User: The target is an FHA domain-containing protein from Chloroflexota.

Target sequence: MAGETRKFDHDTNPELTADPAIKPIDLGMPRPWRIALRLMDFQMQMIFDLGGTIVIGRAHPESGFYPDVDLGGFKGNEMGVSREHLYFKLDGDRVTVIDNGSANGTHLNGVWMKPHEAYPIRHGDEITLGLMKLQVELLTNPFF

Starting minibinder: MIKIEIEERKDEYGEEYIYLYASAEFSNVEIEIAKSMLEKLSDEMKKAMLKQAKLLVEYLEERRRKQ

Predicted complex (target, then binder):
Amino acid sequence: MAGETRKFDHDTNPELTADPAIKPIDLGMPRPWRIALRLMDFQMQMIFDLGGTIVIGRAHPESGFYPDVDLGGFKGNEMGVSREHLYFKLDGDRVTVIDNGSANGTHLNGVWMKPHEAYPIRHGDEITLGLMKLQVELLTNPFF
Amino acid sequence: MIKIEIEERKDEYGEEYIYLYASAEFSNVEIEIAKSMLEKLSDEMKKAMLKQAKLLVEYLEERRRKQ
């Protein structure tokens, strides 16, 4: 049991073997419980179970504000990301996103999002916060 | 208690990736980044990546306990 990965090699956690939660679940998925957020300019993704509301933005330590996903460490300020830019919200069995009145706006698949309105997210959607591009993957919850 | 594990893997095309796993009792966060990109990140960005994984898993764990 030397390997600690669940993707390419020996399994280190039985609940993560072959991880079918990485499969794309399309398409207005009724119960998207695991998501991947890919920061496209950095070829980096964060993968986690979505259980509620996640605030995306950039930290402002001087006021004590910290979002749940802090893009400040990845040039978020330079790319026009607001402190409280965007929410990801689990709304029943759907994932929605809401622009929180950001200074530079949010686009969903190239379309301007009206602030404070909820937009459904589908697998593979691209969300741009100012100039910061995120791609969203909705993955199978491994406990289905 | 947050457990942090870091592994290096090569995919079937030969590309090397670094995987950072942050896990707690009910929650986990995985960060995947190409090794070549990680090497281009400043030390401050690397610290931000680790900090982000820790904070996110702590947040998710707290929410799981409330549900």

Advisor: Every structure and binding effect described here is a computational prediction, not a measurement.

User: True or false: Glu30Phe in the binder would boost its affinity for the target.

Advisor: False; predicted affinity goes down, so the starting design remains the incumbent. Glu30, on the binder's third strand, packs against target Ile47 and pairs with it through backbone hydrogen bonds. Phenylalanine keeps both interactions and reaches target Leu16, but the binder shifts and its Asn28 loses a hydrogen bond to target Arg34. The bulky ring may cost more in fit than it adds in packing.

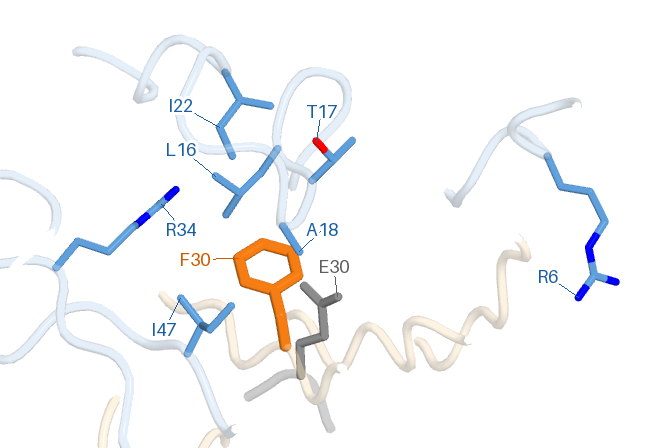
Glu30Phe near target Leu16, Arg34 and Ile47, with the old side chain gray, the new one orange and target residues blue. Only one of the repeated predictions is pictured each time, with dashes for its possible hydrogen bonds; the description keeps to bonds found in a majority of the models.

User: In short, what is the expected effect of Glu32Ser with Gln52Asn?

Advisor: Essentially none is expected, and the incumbent stays. Serine keeps the strand's backbone pairing with target Gln45 but gives up glutamate's side-chain hydrogen bond and packing. On the second helix, Asn52 still reaches target Met46 and Asp70, but not Asp68 or Val69. In the shifted pose, binder Leu56 picks up Val69, which may partly compensate.

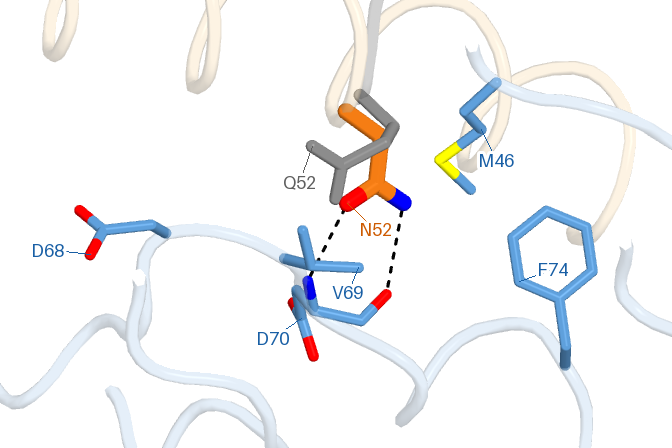
Gln52Asn beside target Met46, Asp68, Val69 and Asp70.

User: Does Leu56Tyr strengthen binding?

Advisor: No, predicted binding gets much weaker. Leu56, on the second helix, rests against target Phe48. Tyrosine keeps that contact, adds target Ile54 and hydrogen-bonds to the backbone of target Asp49. However, the binder moves, its Tyr59 leaving target Asp68 and its Leu60 leaving Phe48. The ring seems too large to fit without unseating its neighbors.

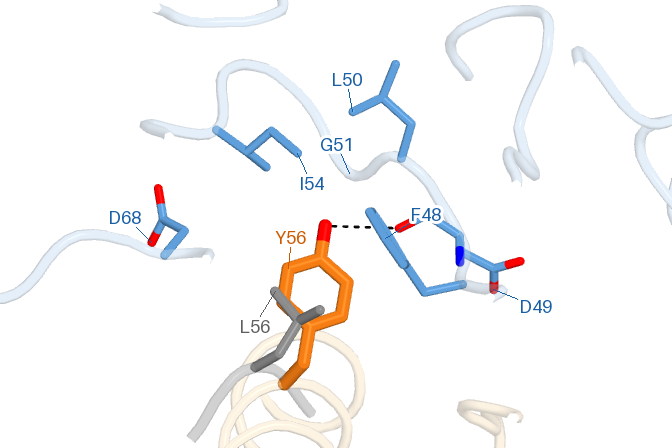
Leu56Tyr among target Phe48, Asp49 and Ile54.

User: Classify the effect of Ile33Arg plus Arg64Tyr on binding as increased, decreased or unchanged.

Advisor: Sharply decreased, by prediction, with no reliable bound arrangement. In the incumbent, Ile33 on the third strand lies against target Met44, while Arg64 has no lasting target contact. Putting a long, charged side chain against methionine is a plausible cause, but the two changes cannot be separated.

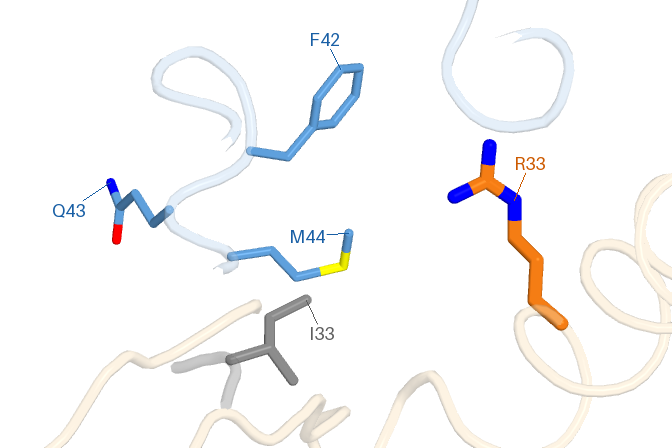
Ile33Arg overlaid on the incumbent's pose, near target Phe42, Gln43 and Met44.

User: True or false: Arg9Tyr with Leu60Pro would raise affinity.

Advisor: False; computed affinity stays level, so neither is kept. The first strand loses Arg9's contact with target Phe8, and position 60 trades target Phe48 for Asp68. Proline tends to distort helices, and the neighboring Tyr59 loses its hold on the target. A new salt bridge from binder Arg63 to Asp68 may offset those losses.

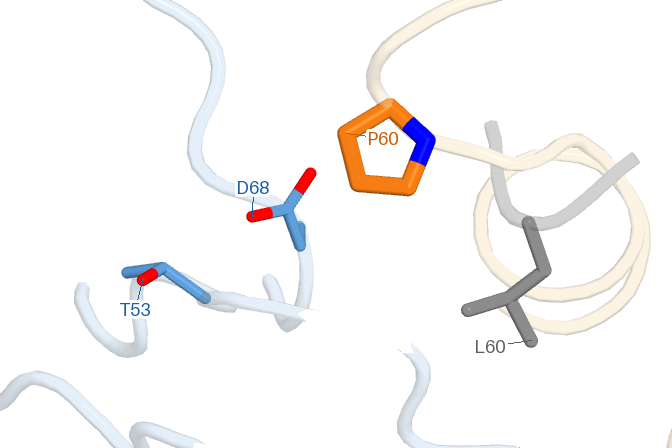
Leu60Pro near target Thr53 and Asp68, with the old binder overlaid on the new pose.

User: Briefly, what should Met37Ile do to binding?

Advisor: It is expected to diminish binding. On the first helix, either residue packs against target Phe42 and Gln43, so the contacts do not explain the drop. Possibly flexible methionine fits this surface better than a branched side chain.

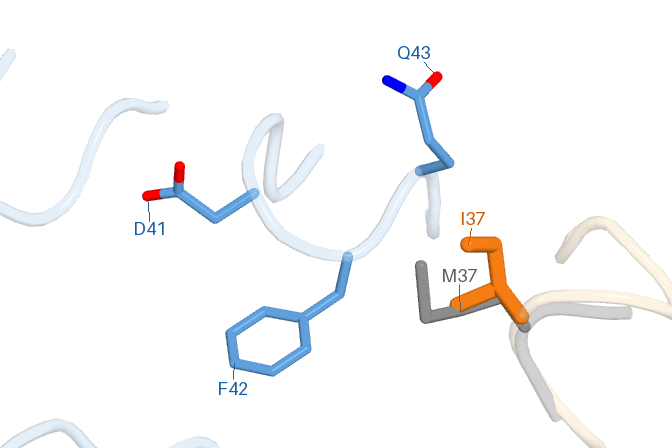
Met37Ile beside target Asp41, Phe42 and Gln43.

User: Does Asn28Trp make the binder hold more tightly?

Advisor: No, modelled binding stays about the same. Asn28, on the third strand, hydrogen-bonds to target Arg34. Tryptophan packs against that arginine and bonds to it through its own backbone instead. The pose shifts, bringing binder Asp11 and Tyr17 against target Arg6, but these additions bring no net gain, and the incumbent stands.

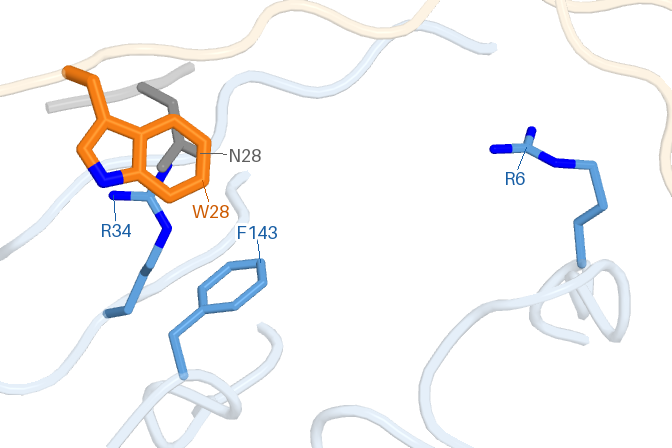
Asn28Trp near target Arg6, Arg34 and Phe143.

User: Is binding increased, decreased or unchanged by Tyr19Asp?

Advisor: Greatly decreased in the prediction, which no longer places the binder with confidence. Tyr19, on the second strand, has no persistent target contact, so no lost interaction accounts for this. Aspartate is a poor strand former, and the ring may support the binder's own fold.

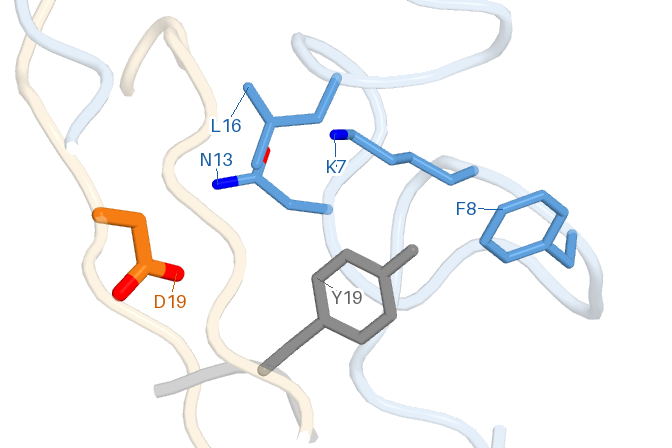
Tyr19Asp overlaid on the incumbent's pose, near target Lys7, Phe8, Asn13 and Leu16.

User: True or false: Tyr13Asn would improve affinity.

Advisor: False; predicted affinity holds level, and the change is dropped. Neither residue steadily engages the target from this binder loop, which probably explains the tolerance.

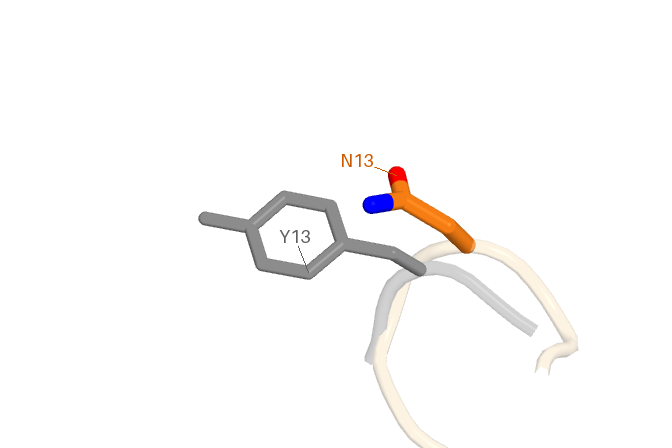
Tyr13Asn, with the old binder overlaid on the new pose and no target residue close enough to show.

User: What is the expected effect of Asn28Gln?

Advisor: No appreciable effect is expected, so Asn28 stays. Glutamine gives up the hydrogen bond to target Arg34 and only grazes that region, while binder Arg63 gains a bond to the backbone of target Thr53. Taken with the tryptophan result, this suggests position 28 is fairly permissive.

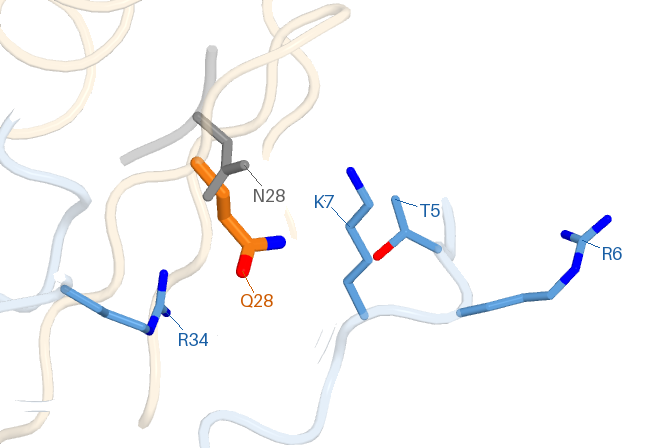
Asn28Gln near target Thr5, Arg6, Lys7 and Arg34.

User: Do Arg9Lys and Ile33Thr together strengthen binding?

Advisor: No, predicted binding gets far weaker, and no dependable pose emerges. The incumbent has Arg9 against target Phe8 and Ile33 against target Met44. Since losing the Phe8 contact is tolerated alongside Leu60Pro, suspicion falls on threonine's polar hydroxyl at a hydrophobic contact, though this step cannot prove it.

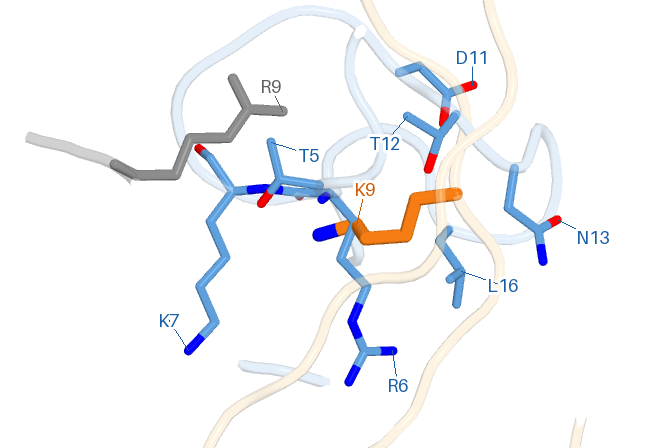
Arg9Lys overlaid on the incumbent's pose, near target Arg6, Lys7, Asn13 and Leu16.

User: Classify Arg9Phe with Asp11Phe: increased, decreased or unchanged binding?

Advisor: Decreased, as computed. On the first strand, Arg9 packs against target Phe8 and Asp11 brushes it, but neither new ring finds a steady partner. The binder shifts, gaining backbone pairing between its Ala34 and target Gln43 while its Leu60 leaves target Phe48. Which change is responsible is unclear.

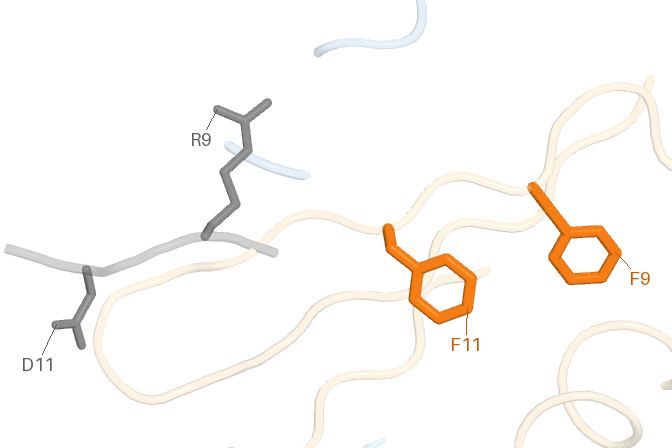
Arg9Phe and Asp11Phe, with the old binder overlaid on the new pose and no target residue near enough to draw.

User: True or false: Glu30Asp would boost affinity.

Advisor: False; predicted affinity falls steeply, and the binding pose becomes uncertain. Aspartate keeps the charge but has less chain to lay against target Ile47, and it suits strands less well, which could disturb the backbone pairing. With phenylalanine also worse, glutamate's length and flexibility both seem useful here.

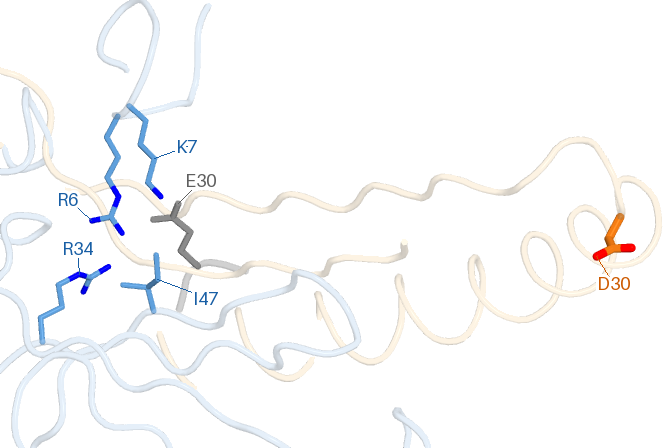
Glu30Asp overlaid on the incumbent's pose, near target Arg6, Lys7, Arg34 and Ile47.

User: In brief, how should Tyr21Lys affect binding?

Advisor: It is expected to enhance binding, and this variant becomes the incumbent. Neither residue at this second-strand position keeps a steady target contact. Elsewhere, binder Leu56 gains packing against target Asp68, but the contacts offer little explanation, and the benefit may be indirect.

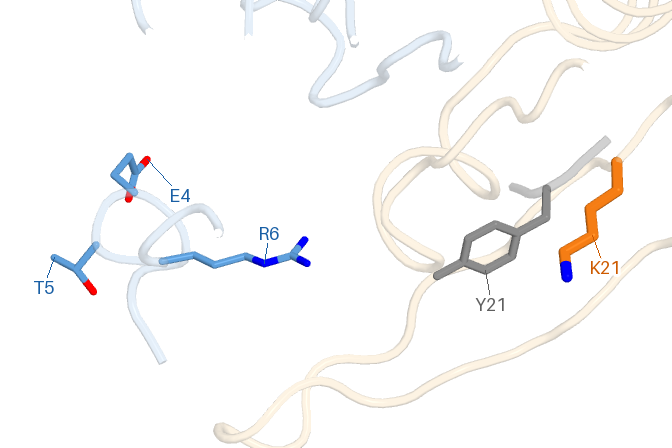
Tyr21Lys near target Glu4, Thr5 and Arg6.

User: Does adding Glu15Asn and Ala34Thr strengthen binding?

Advisor: Yes, modelled binding is stronger, and both join Lys21 in the new incumbent. Position 15 has no stable target contact before or after. Binder Ala34 only skims target Gln43, whereas threonine pairs with its backbone, adds a side-chain hydrogen bond and packs against it. Binder Asn28 also gains a backbone bond to target Arg34, while Arg63 leaves target Gly52. Threonine favors strands and plausibly secures this end of the pairing, although its contribution is not isolated.

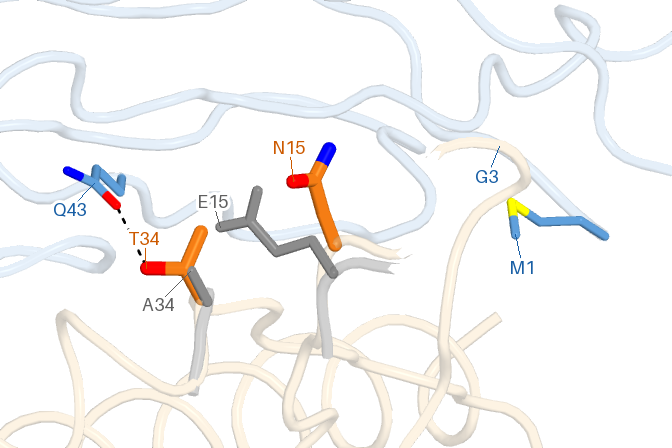
Ala34Thr and Glu15Asn, with target Met1, Gly3 and Gln43.

User: Would you class binding after Met37Asp plus Ala48Tyr as increased, decreased or unchanged?

Advisor: Strongly decreased, by prediction, with no trustworthy pose. Met37 covers target Phe42 and Gln43, and Ala48 on the second helix sits against target Gly73 and Phe74. Aspartate puts charge next to an aromatic ring, while tyrosine may crowd a spot that fits a methyl group. Either could be to blame.

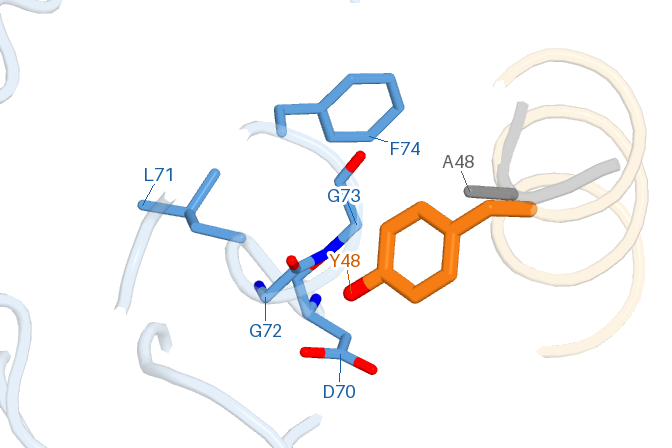
Ala48Tyr overlaid on the incumbent's pose, near target Asp70, Gly73 and Phe74.

User: True or false: Glu30Phe combined with Leu56Lys would increase affinity.

Advisor: False; computed affinity drops heavily, and the binder cannot be placed reliably. Glu30Phe, opposite target Ile47, is already unfavorable alone in the starting design. Lysine probably adds to the harm by bringing charge to leucine's hydrophobic contact with target Phe48, but it is not tested separately.

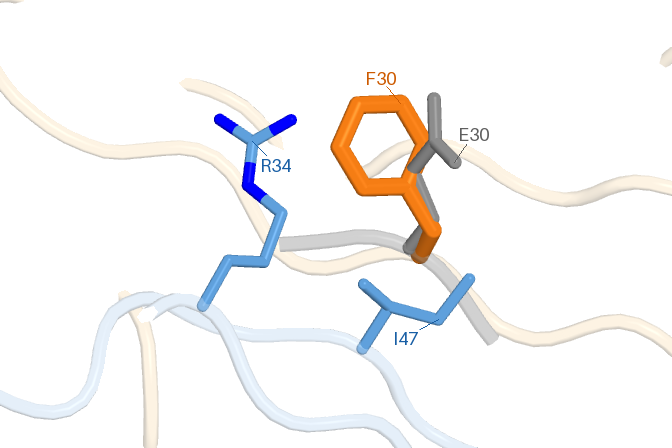
Glu30Phe beside target Arg34 and Ile47.

User: What is the expected effect of Ile33Val with Leu60Val?

Advisor: They are expected to enhance binding, and both enter the incumbent. Val33 preserves the packing against target Met44, staying nonpolar where arginine and threonine do not. Leu60 only grazes target Phe48 and Asp49, while Val60 settles against Asp49. Binder Leu56 now reaches target Met46, and binder Tyr59 gains Phe48 and a hydrogen bond to the backbone of target Gly51, though Asn28 loses a bond to target Arg34. The smaller side chains may let the helix seat better, but neither can take sole credit.

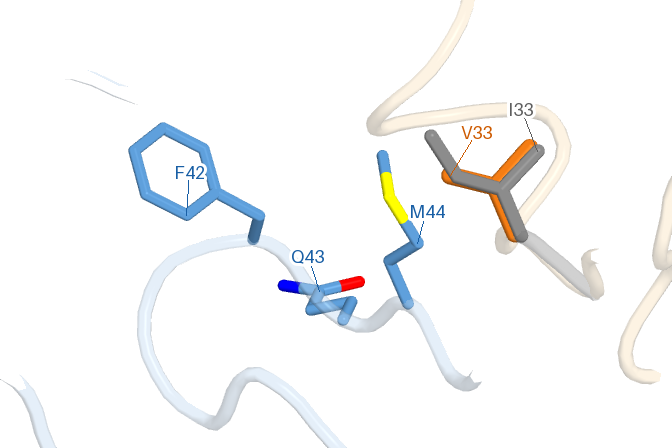
Ile33Val beside target Phe42, Gln43 and Met44.

User: Which design is best overall, and what does this target want from a binder?

Advisor: The best carries Glu15Asn, Tyr21Lys, Ile33Val, Ala34Thr and Leu60Val. It is predicted to bind far better than the starting design, with a confidently modelled interface.

Final sequence: MIKIEIEERKDEYGNEYIYLKASAEFSNVEIEVTKSMLEKLSDEMKKAMLKQAKLLVEYVEERRRKQ

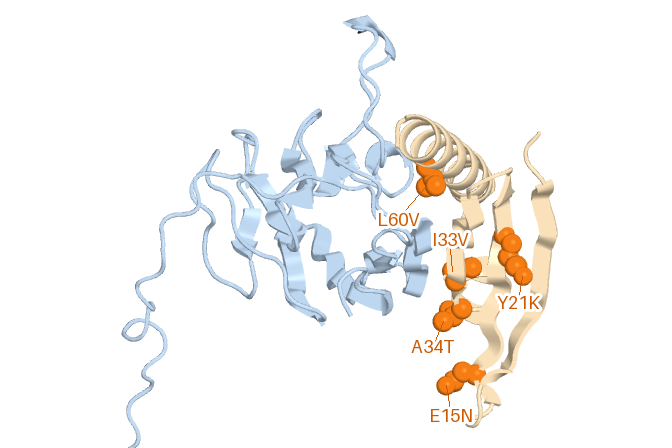
The whole final complex, with the target pale blue, the binder pale orange and side chains that differ from the start as orange spheres.

The predictions favor a binder strand that pairs with the target's backbone: Glu30 with target Ile47, Glu32 with target Gln45, and Thr34 with target Gln43. Glutamate is the best residue tried at 30, and threonine at 34 offers an extra hydrogen bond. Between them, nonpolar Ile31 and Val33 cover target Met44, with Ile31 also reaching Met46. Just beyond, methionine is preferred at 37, against target Phe42.

The second helix supplies the other half of the interface. The favored design has small Ala48 against target Gly73 and Phe74, Met49 against target Met44 and Phe74, medium-sized Leu56 against target Met46 and Phe48, and compact Val60 against target Asp49. Its Gln52, Tyr59 and Arg63 combine packing with hydrogen bonds to the backbone of target loops, though Gln52 can be shortened alongside Glu32Ser at little predicted cost.

The predictions argue against aspartate or phenylalanine at 30, isoleucine at 37, tyrosine at 56 and aspartate at 19. Polar residues at 33, charge at 37 or 56, and bulk at 48 also look risky, on evidence from paired changes only. Positions 13 and 28 tolerate the replacements tried, and lysine is favored over tyrosine at 21 despite having no steady target contact.